Interviewer: The target is a deazaflavin-dependent oxidoreductase of the nitroreductase family, from Actinomycetes.

Target sequence: MERRTDRVMPPRYLASVNKVIVGLHRLGVPLPMQALTVPGRKSGVLRSTPVTPYEVDGRRYVVAGYAKSDWAKNARAAGRGELTRGRHRERVRLVALPVEERGRILREFPARVPRGVTMFLKAGTVANASPEAFAAAADRCAVFRIEPLD

Starting minibinder: MSEQARKVIDSLLDALFAYSSGVSNGIPAGLLVRENLAKAIYIFKTGESSEDVDPDDFDFDEDLDELFEWLESQ

Folding the sequences together gives this model.
């Protein structure tokens, strides 16, 4: 049986990703992704995931391209989290949208987060980059509305 | 900032998005990350964009260090 190294560990490119993050920060280039921190639903251990919130009609949303991802399950169970961008920290409520409300938010994703589209295509979550294809993925994605907490 | 530097930064941002999306969606993104890093290094070294850059042609540790030293001088 093969070892897990052929499918699991990000190789040395993780060190390269860290160099890019540090280097762009030193140059003053703003990064659009933020860290969302939520407690693990079983352990309570805080876990951070990179997310790219975007606005639809003046409200902020975050999307998981796989509804069963651990962070989406943890976010649904906690109903809240902390967004971090640089030194800015914001406590937020995370309101999971029911499936019938996700399509309206998802159809905006390709226009609002165009750099994020490639991975939805690669994963087979969407058939193409159109708003309609994204809306059609409503039952496979998780969508949370972000509300200020306090 | 030069157009070359902007193109380098755009390719670096593409690599970060691939990484971020892979982590958040639980999808392997390593090849796409490496391809975009390689494109950024290629633009840094040659001044030209290319869609056919082989990541194995570069030493990411050394080449990224040189790339960022150059960007900081821009």
């Amino acid at each position: 049986m093969e070892r897990r190294t052929d499918r699991v560990m990000p190789p040395r490119y993780l060190a390269s990703v860290n160099k890019v993050i540090v280097g762009l920060h030193r140059l003053g280039v703003p990064l659009p992704m933020q860290a969302l921190t939520v407690p693990g639903r079983k352990s309570g251990v805080l876990r951070s995931t990179p997310v790219t919130p975007y606005e639809v009609d003046g409200r902020r949303y975050v999307v998981a391209g796989y509804a069963k991802s651990d962070w989406a399950k943890n976010a649904r169970a906690a109903g809240r989290g902390e967004l971090t961008r640089g030194r800015h920290r914001e406590r937020v409520r995370l309101v999971a949208l029911p499936v019938e409300e996700r399509g309206r938010i998802l159809r905006e994703f390709p226009a609002r987060v165009p750099r994020g589209v490639t991975m939805f295509l690669k994963a087979g979550t969407v058939a193409n980059a159109s708003p309609e294809a994204f809306a059609a993925a409503a039952d496979r994605c998780a969508v949370f509305r972000i509300e200020p907490l306090d | 900032m030069s157009e070359q530097a902007r193109k380098v930064i755009d390719s670096l941002l593409d690599a970060l998005f691939a990484y971020s999306s892979g982590v958040s969606n639980g999808i392997p993104a390593g090849l796409l990350v490496r391809e975009n890093l390689a494109k950024a290094i290629y633009i840094f070294k040659t001044g030209e964009s290319s869609e056919d850059v082989d990541p194995d042609d570069f030493d990411f540790d050394e080449d990224l260090d040189e790339l960022f030293e150059w960007l900081e001088s821009q």

The structures here are computed, so every effect on binding is a prediction rather than a measurement.

Does the binder mutation Gly22Ser hurt or help binding?

Designer: Neither, by prediction. Glycine and serine alike only graze the target's Met119 from helix 1, so the added hydroxyl seems to contribute little. The starting design stays.

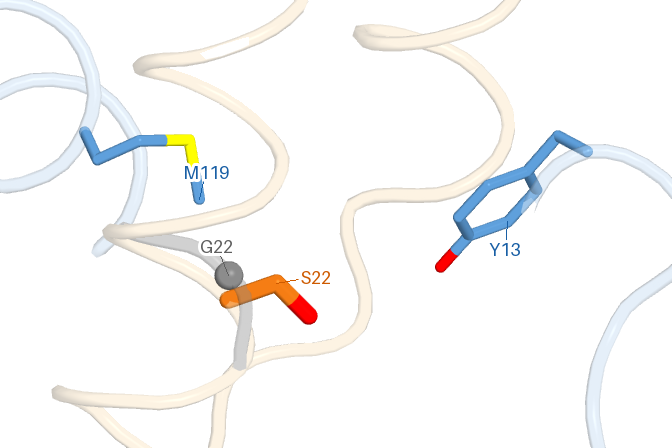
Gly22Ser near the target's Tyr13 and Met119, with the old side chain gray, the new one orange and target residues blue. Each close-up shows one of several predicted models, with close polar atoms joined by dashes; the text counts only contacts that most of the models share.

Interviewer: Do Asp10Pro and Phe68Arg together compromise binding?

Designer: Yes, predicted binding falls sharply, and neither is kept. In helix 1, proline loses Asp10's salt bridge and hydrogen bond to the target's Arg115. In helix 3, arginine trades Phe68's packing against the target's Val20, Gly23, Leu24 and Leu27 for contact with Lys19. The binder also shifts position, and either mutation could be responsible.

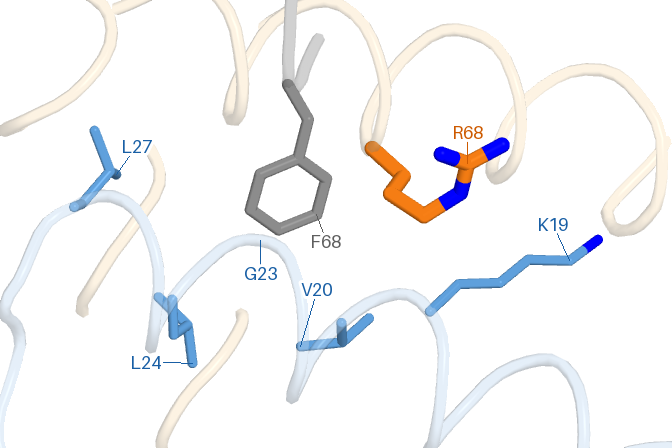
Phe68Arg with the target's Lys19, Val20, Gly23, Leu24 and Leu27.

Interviewer: How does Ile27Leu with Leu37Ser compare with the best design so far?

Designer: Its predicted affinity falls short, so the starting design stands. Loop residue 27 keeps the target's Ala123 but loses Met119, while position 37 in helix 2 remains peripheral. Hydrogen bonds appear elsewhere, but the binder's Asp61 loses its polar links to the target's Lys19.

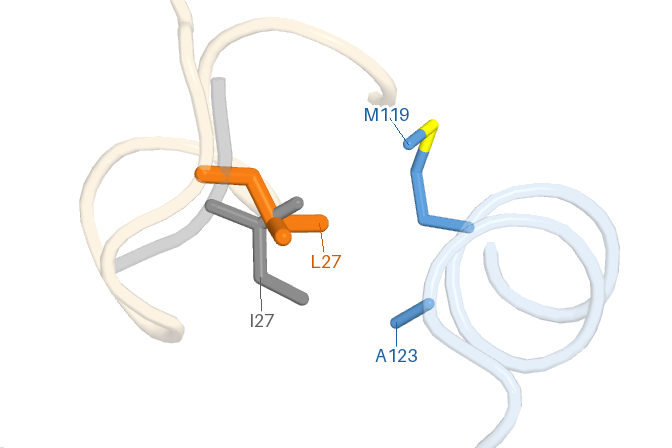
Ile27Leu beside the target's Met119 and Ala123.

Interviewer: Is it true, as a colleague thinks, that Phe17Met binds more poorly, or is it otherwise?

Designer: It is predicted to bind more strongly, and it carries forward. This helix 1 residue keeps the target's Pro32, Thr52 and Arg115, loses Met33 and Val113, and gains Gly116. The binder's Leu13 and Leu16 now also reach the target's Pro32. Flexible methionine may let its neighbors settle more closely.

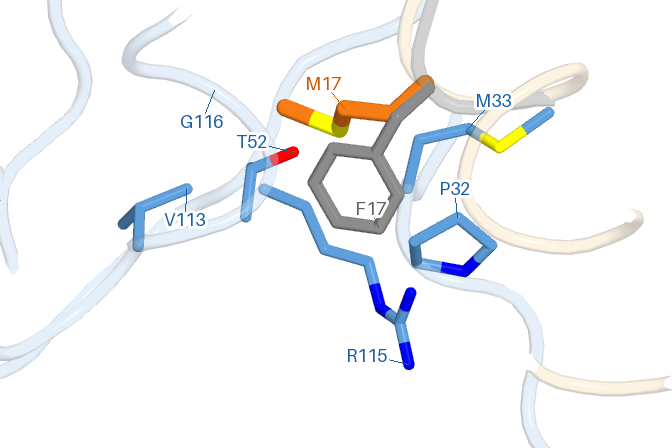
Phe17Met among the target's Pro32, Met33, Thr52, Val113, Arg115 and Gly116.

Interviewer: Should Ser21Phe and Leu32Gln go into affinity maturation?

Designer: Yes, the pair boosts predicted binding and joins Met17 in the best design so far. Phe21 in helix 1 extends serine's contact with the target's Met119 to Phe120 and Ala123, a hydrophobic patch suited to a ring. Gln32 in helix 2 still lies against the target's Met119 and Lys122, adding a hydrogen bond to the lysine. Their contributions cannot be separated.

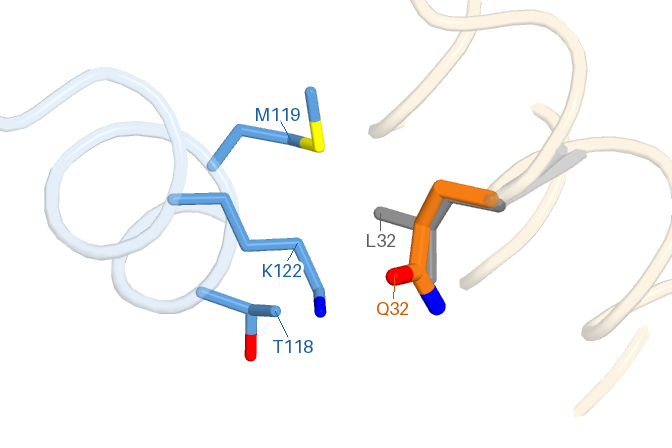
Leu32Gln with the target's Thr118, Met119 and Lys122.

Interviewer: True or false: Leu13Trp with Glu72Trp changes binding very little.

Designer: False. Modeled binding deteriorates greatly, and both are dropped. Trp13 in helix 1 leaves the target's Leu24 and reaches Val29 and Pro30. Trp72 in helix 3 gives up a salt bridge with the target's Arg26. Both rings gain hydrogen bonds to the target's backbone, so the contacts don't readily explain so large a loss.

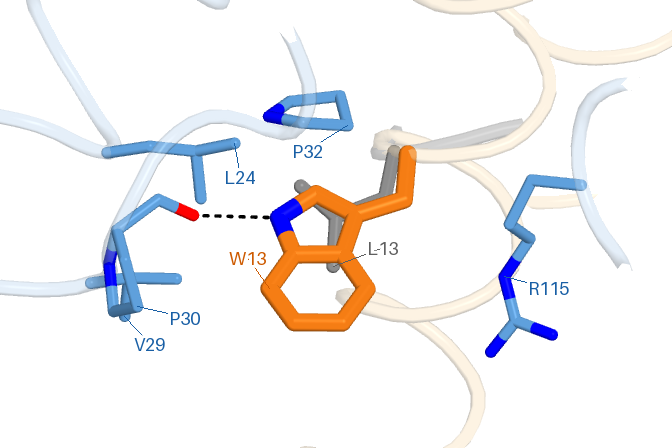
Leu13Trp with the target's Leu24, Val29, Pro30, Pro32 and Arg115.

Interviewer: Does Leu13Glu with Val33Met hurt or help?

Designer: It hurts predicted binding badly and is discarded. Glu13 forms a salt bridge with the target's Arg115 but abandons Leu24 and Pro32. Met33 in helix 2 keeps the target's Tyr13 and adds Val17. Putting a charge beside hydrophobic residues plausibly costs more than the bridge repays, though neither mutation is isolated.

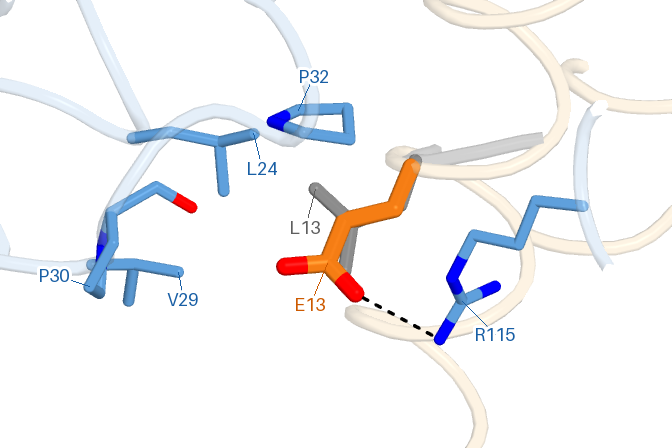
Leu13Glu with the target's Leu24, Val29, Pro30, Pro32 and Arg115.

Interviewer: Does Met17Phe with Gly30Ala compromise binding?

Designer: Yes, in the prediction, so Met17 and Gly30 stay. Phenylalanine gains the target's Thr52 and Val113 but loses Pro32, while Ala30 in helix 2 rests against the target's Tyr13. The binder's Gln32 also loses its hydrogen bond. This agrees with the earlier preference for methionine over phenylalanine, although alanine may contribute.

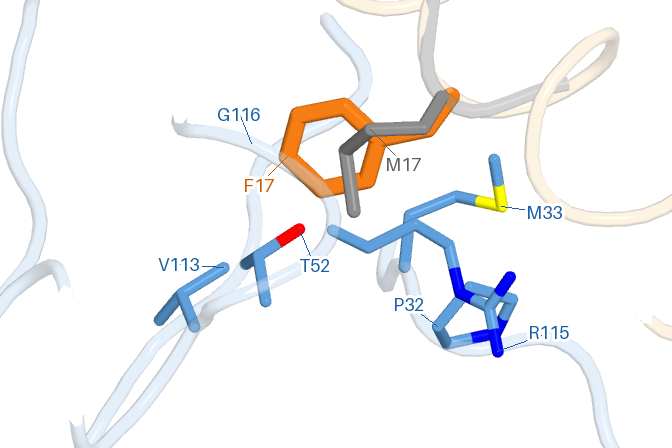
Met17Phe among the target's Pro32, Met33, Thr52, Val113, Arg115 and Gly116.

Interviewer: How does Leu12Met compare with the best design so far?

Designer: It matches it closely in predicted affinity and is not adopted in this round. Both side chains reach from helix 1 to the target's Val20 and Leu24, apparently doing the same hydrophobic job.

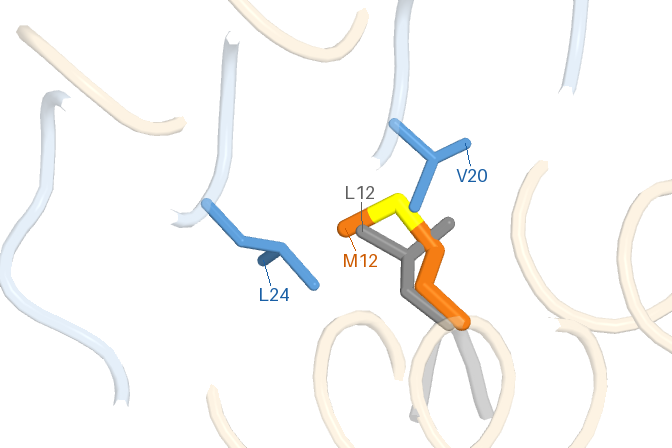
Leu12Met beside the target's Val20 and Leu24.

Interviewer: Would my colleague be right or mistaken to expect poorer binding from Leu16Gly with Tyr19Gln?

Designer: Right: predicted binding is much poorer, and neither helix 1 mutation is kept. Glycine removes Leu16's packing against the target's Val20, Ile21, Pro32 and Met33, and may loosen the helix. Gln19 keeps the target's Val17 and hydrogen-bonds to Tyr13, but loses the ring's packing against Tyr13 and Leu14. Lost hydrophobic coverage is a likely cause.

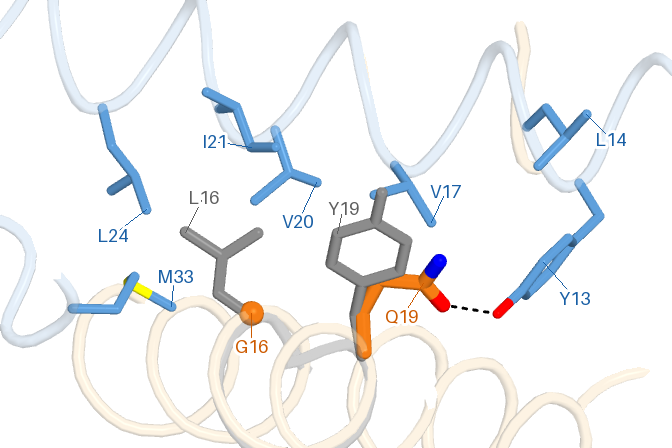
Leu16Gly and Tyr19Gln with the target's Tyr13, Leu14, Val17, Val20, Ile21 and Met33.

Interviewer: Should Leu16Lys and Tyr19Trp go forward?

Designer: No, they severely undermine modeled binding. Lys16 keeps the target's Ile21 and hydrogen-bonds to the Pro32 backbone, but loses Val20 and Met33 and brings charge into a greasy site. Trp19 leaves the target's Tyr13 and reaches Thr5 and Met9. Burying lysine may be costly, but tryptophan could share the blame.

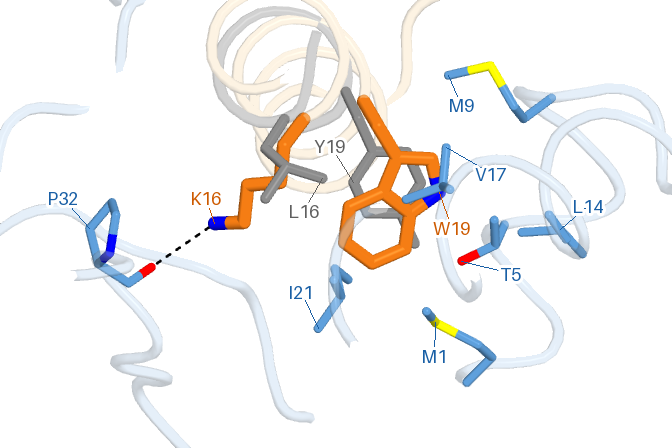
Leu16Lys and Tyr19Trp with the target's Thr5, Met9, Leu14, Val17, Ile21 and Pro32.

Interviewer: True or false: Tyr19Ile with Glu72Trp makes little difference.

Designer: False. Predicted binding deteriorates, so both are left out. Ile19 keeps the target's Val17 but exchanges Tyr13 and Leu14 for Met9. Trp72 again replaces the salt bridge to the target's Arg26 with packing, and the binder's Phe68 again loses the target's Leu27. The bulky indole may be crowding its neighbor.

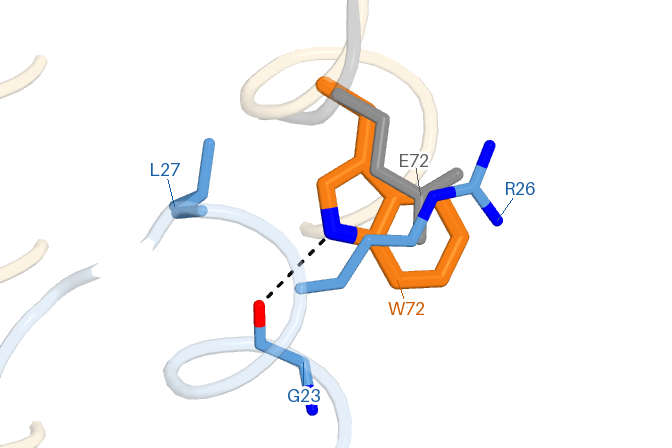
Glu72Trp with the target's Gly23, Arg26 and Leu27.

Interviewer: Do Leu37Tyr and Phe68Val hurt or help?

Designer: They hurt greatly by prediction, and neither stays. Tyr37 gains hydrogen bonds to the target's Ser16 and Val17, but Val68 merely brushes the target helix that phenylalanine covers from Val20 to Leu27. Both rounds replacing Phe68 fare very poorly, suggesting that the ring matters, though each includes another mutation.

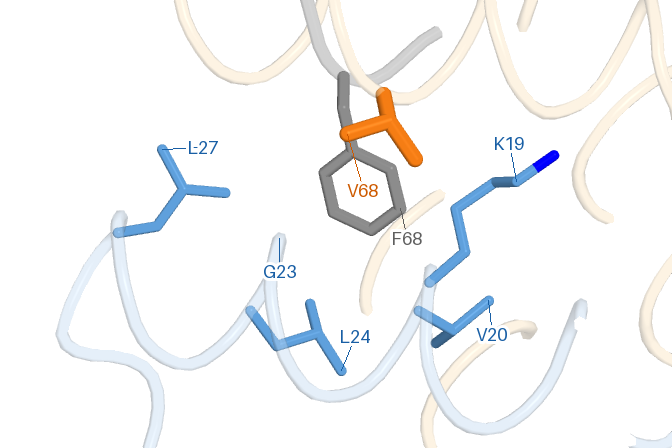
Phe68Val with the target's Lys19, Val20, Gly23, Leu24 and Leu27.

Interviewer: Does Met17Tyr with Phe60Gln compromise binding?

Designer: No, predicted binding roughly matches the best design so far, which stays unchanged. Tyr17 retains the target's Pro32, Arg115 and Gly116 and adds Met119, so an aromatic ring seems tolerable here. Position 60 in helix 3 hardly reaches the target's Ser16 with either side chain.

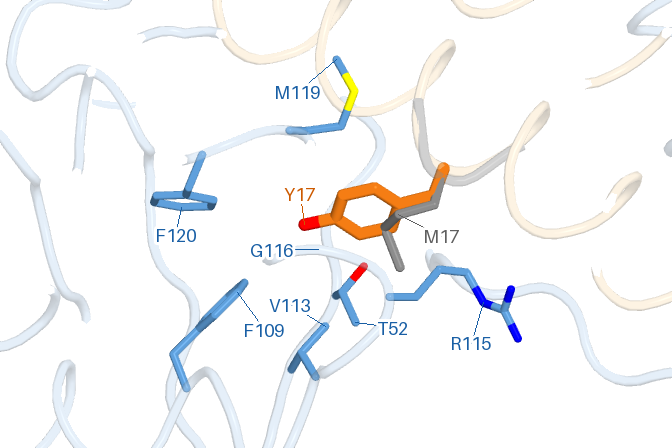
Met17Tyr near the target's Thr52, Val113, Arg115, Gly116 and Met119.

Interviewer: How does Leu16Phe with Glu72Asp compare in affinity?

Designer: It is predicted to fall far short and is set aside. Phe16 exchanges the target's Val20 for Leu31. The shorter Asp72 keeps the salt bridge to the target's Arg26 but loses Leu27, and the binder's Asp61 loses its bridge to the target's Lys19. The ring may fit leucine's space poorly, but the pairing leaves that uncertain.

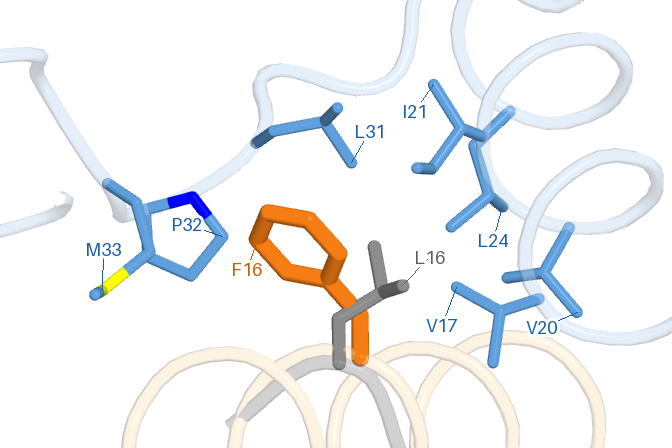
Leu16Phe among the target's Val20, Ile21, Leu31, Pro32 and Met33.

Interviewer: And would my colleague be right or mistaken to expect poorer binding from Leu12Met with Asp61Glu?

Designer: Mistaken: predicted binding is stronger, and both are kept. Met12 covers the target's Val20 and Leu24 as leucine does. Glu61 in helix 3 keeps a backbone hydrogen bond with the target's Lys19 but loses the salt bridge, while the binder's Leu64 gains the target's Val20. Leu12Met alone makes little difference, which points to Asp61Glu or the combination. The contacts offer no clear explanation.

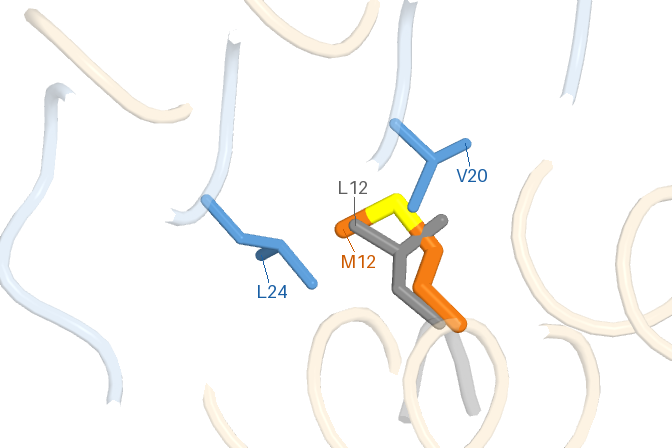
Leu12Met with the target's Val20 and Leu24.

Interviewer: Which design is best overall?

Designer: The one carrying Leu12Met, Phe17Met, Ser21Phe, Leu32Gln and Asp61Glu. It is predicted to bind far better than the start, with a confidently modeled interface.

Its sequence: MSEQARKVIDSMLDALMAYSFGVSNGIPAGLQVRENLAKAIYIFKTGESSEDVDPDDFDFEEDLDELFEWLESQ

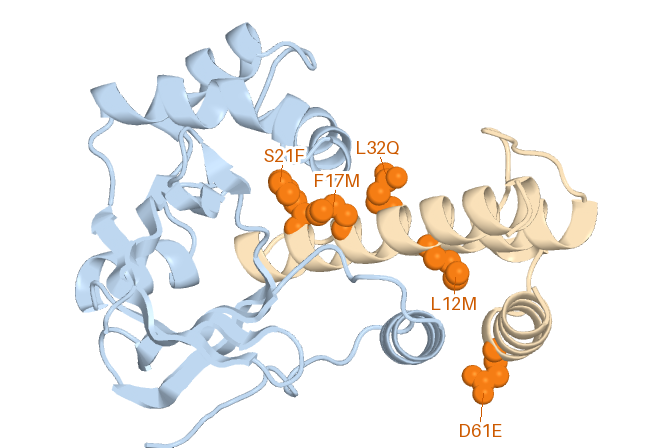
The whole final complex, with the target pale blue, the binder pale orange and side chains that differ from the start as orange spheres.

Interviewer: What does this target want from a binder?

Designer: The predictions favor a hydrophobic face on helix 1. That means leucines at 13 and 16 and methionine at 17 around the target's Pro32, with leucine or methionine at 12. They favor Tyr19 against the target's Leu14 and Val17, and Phe21 paired with Gln32 against the target helix spanning Met119 to Ala123.

On helix 3, they favor Phe68 covering the target's Val20, Leu24 and Leu27, with glutamates at 61 and 72. The binder's Asp10 and Asp14 pair with the target's Arg115, and Asp65 with the target's Lys19, though their individual worth is untested.

Judging from paired mutations, avoid charge or extra bulk at 13 and 16, glycine at 16, proline at 10, tryptophan at 72, and replacing Tyr19 or Phe68. New hydrogen bonds or salt bridges do not appear to make up for lost hydrophobic packing in these models.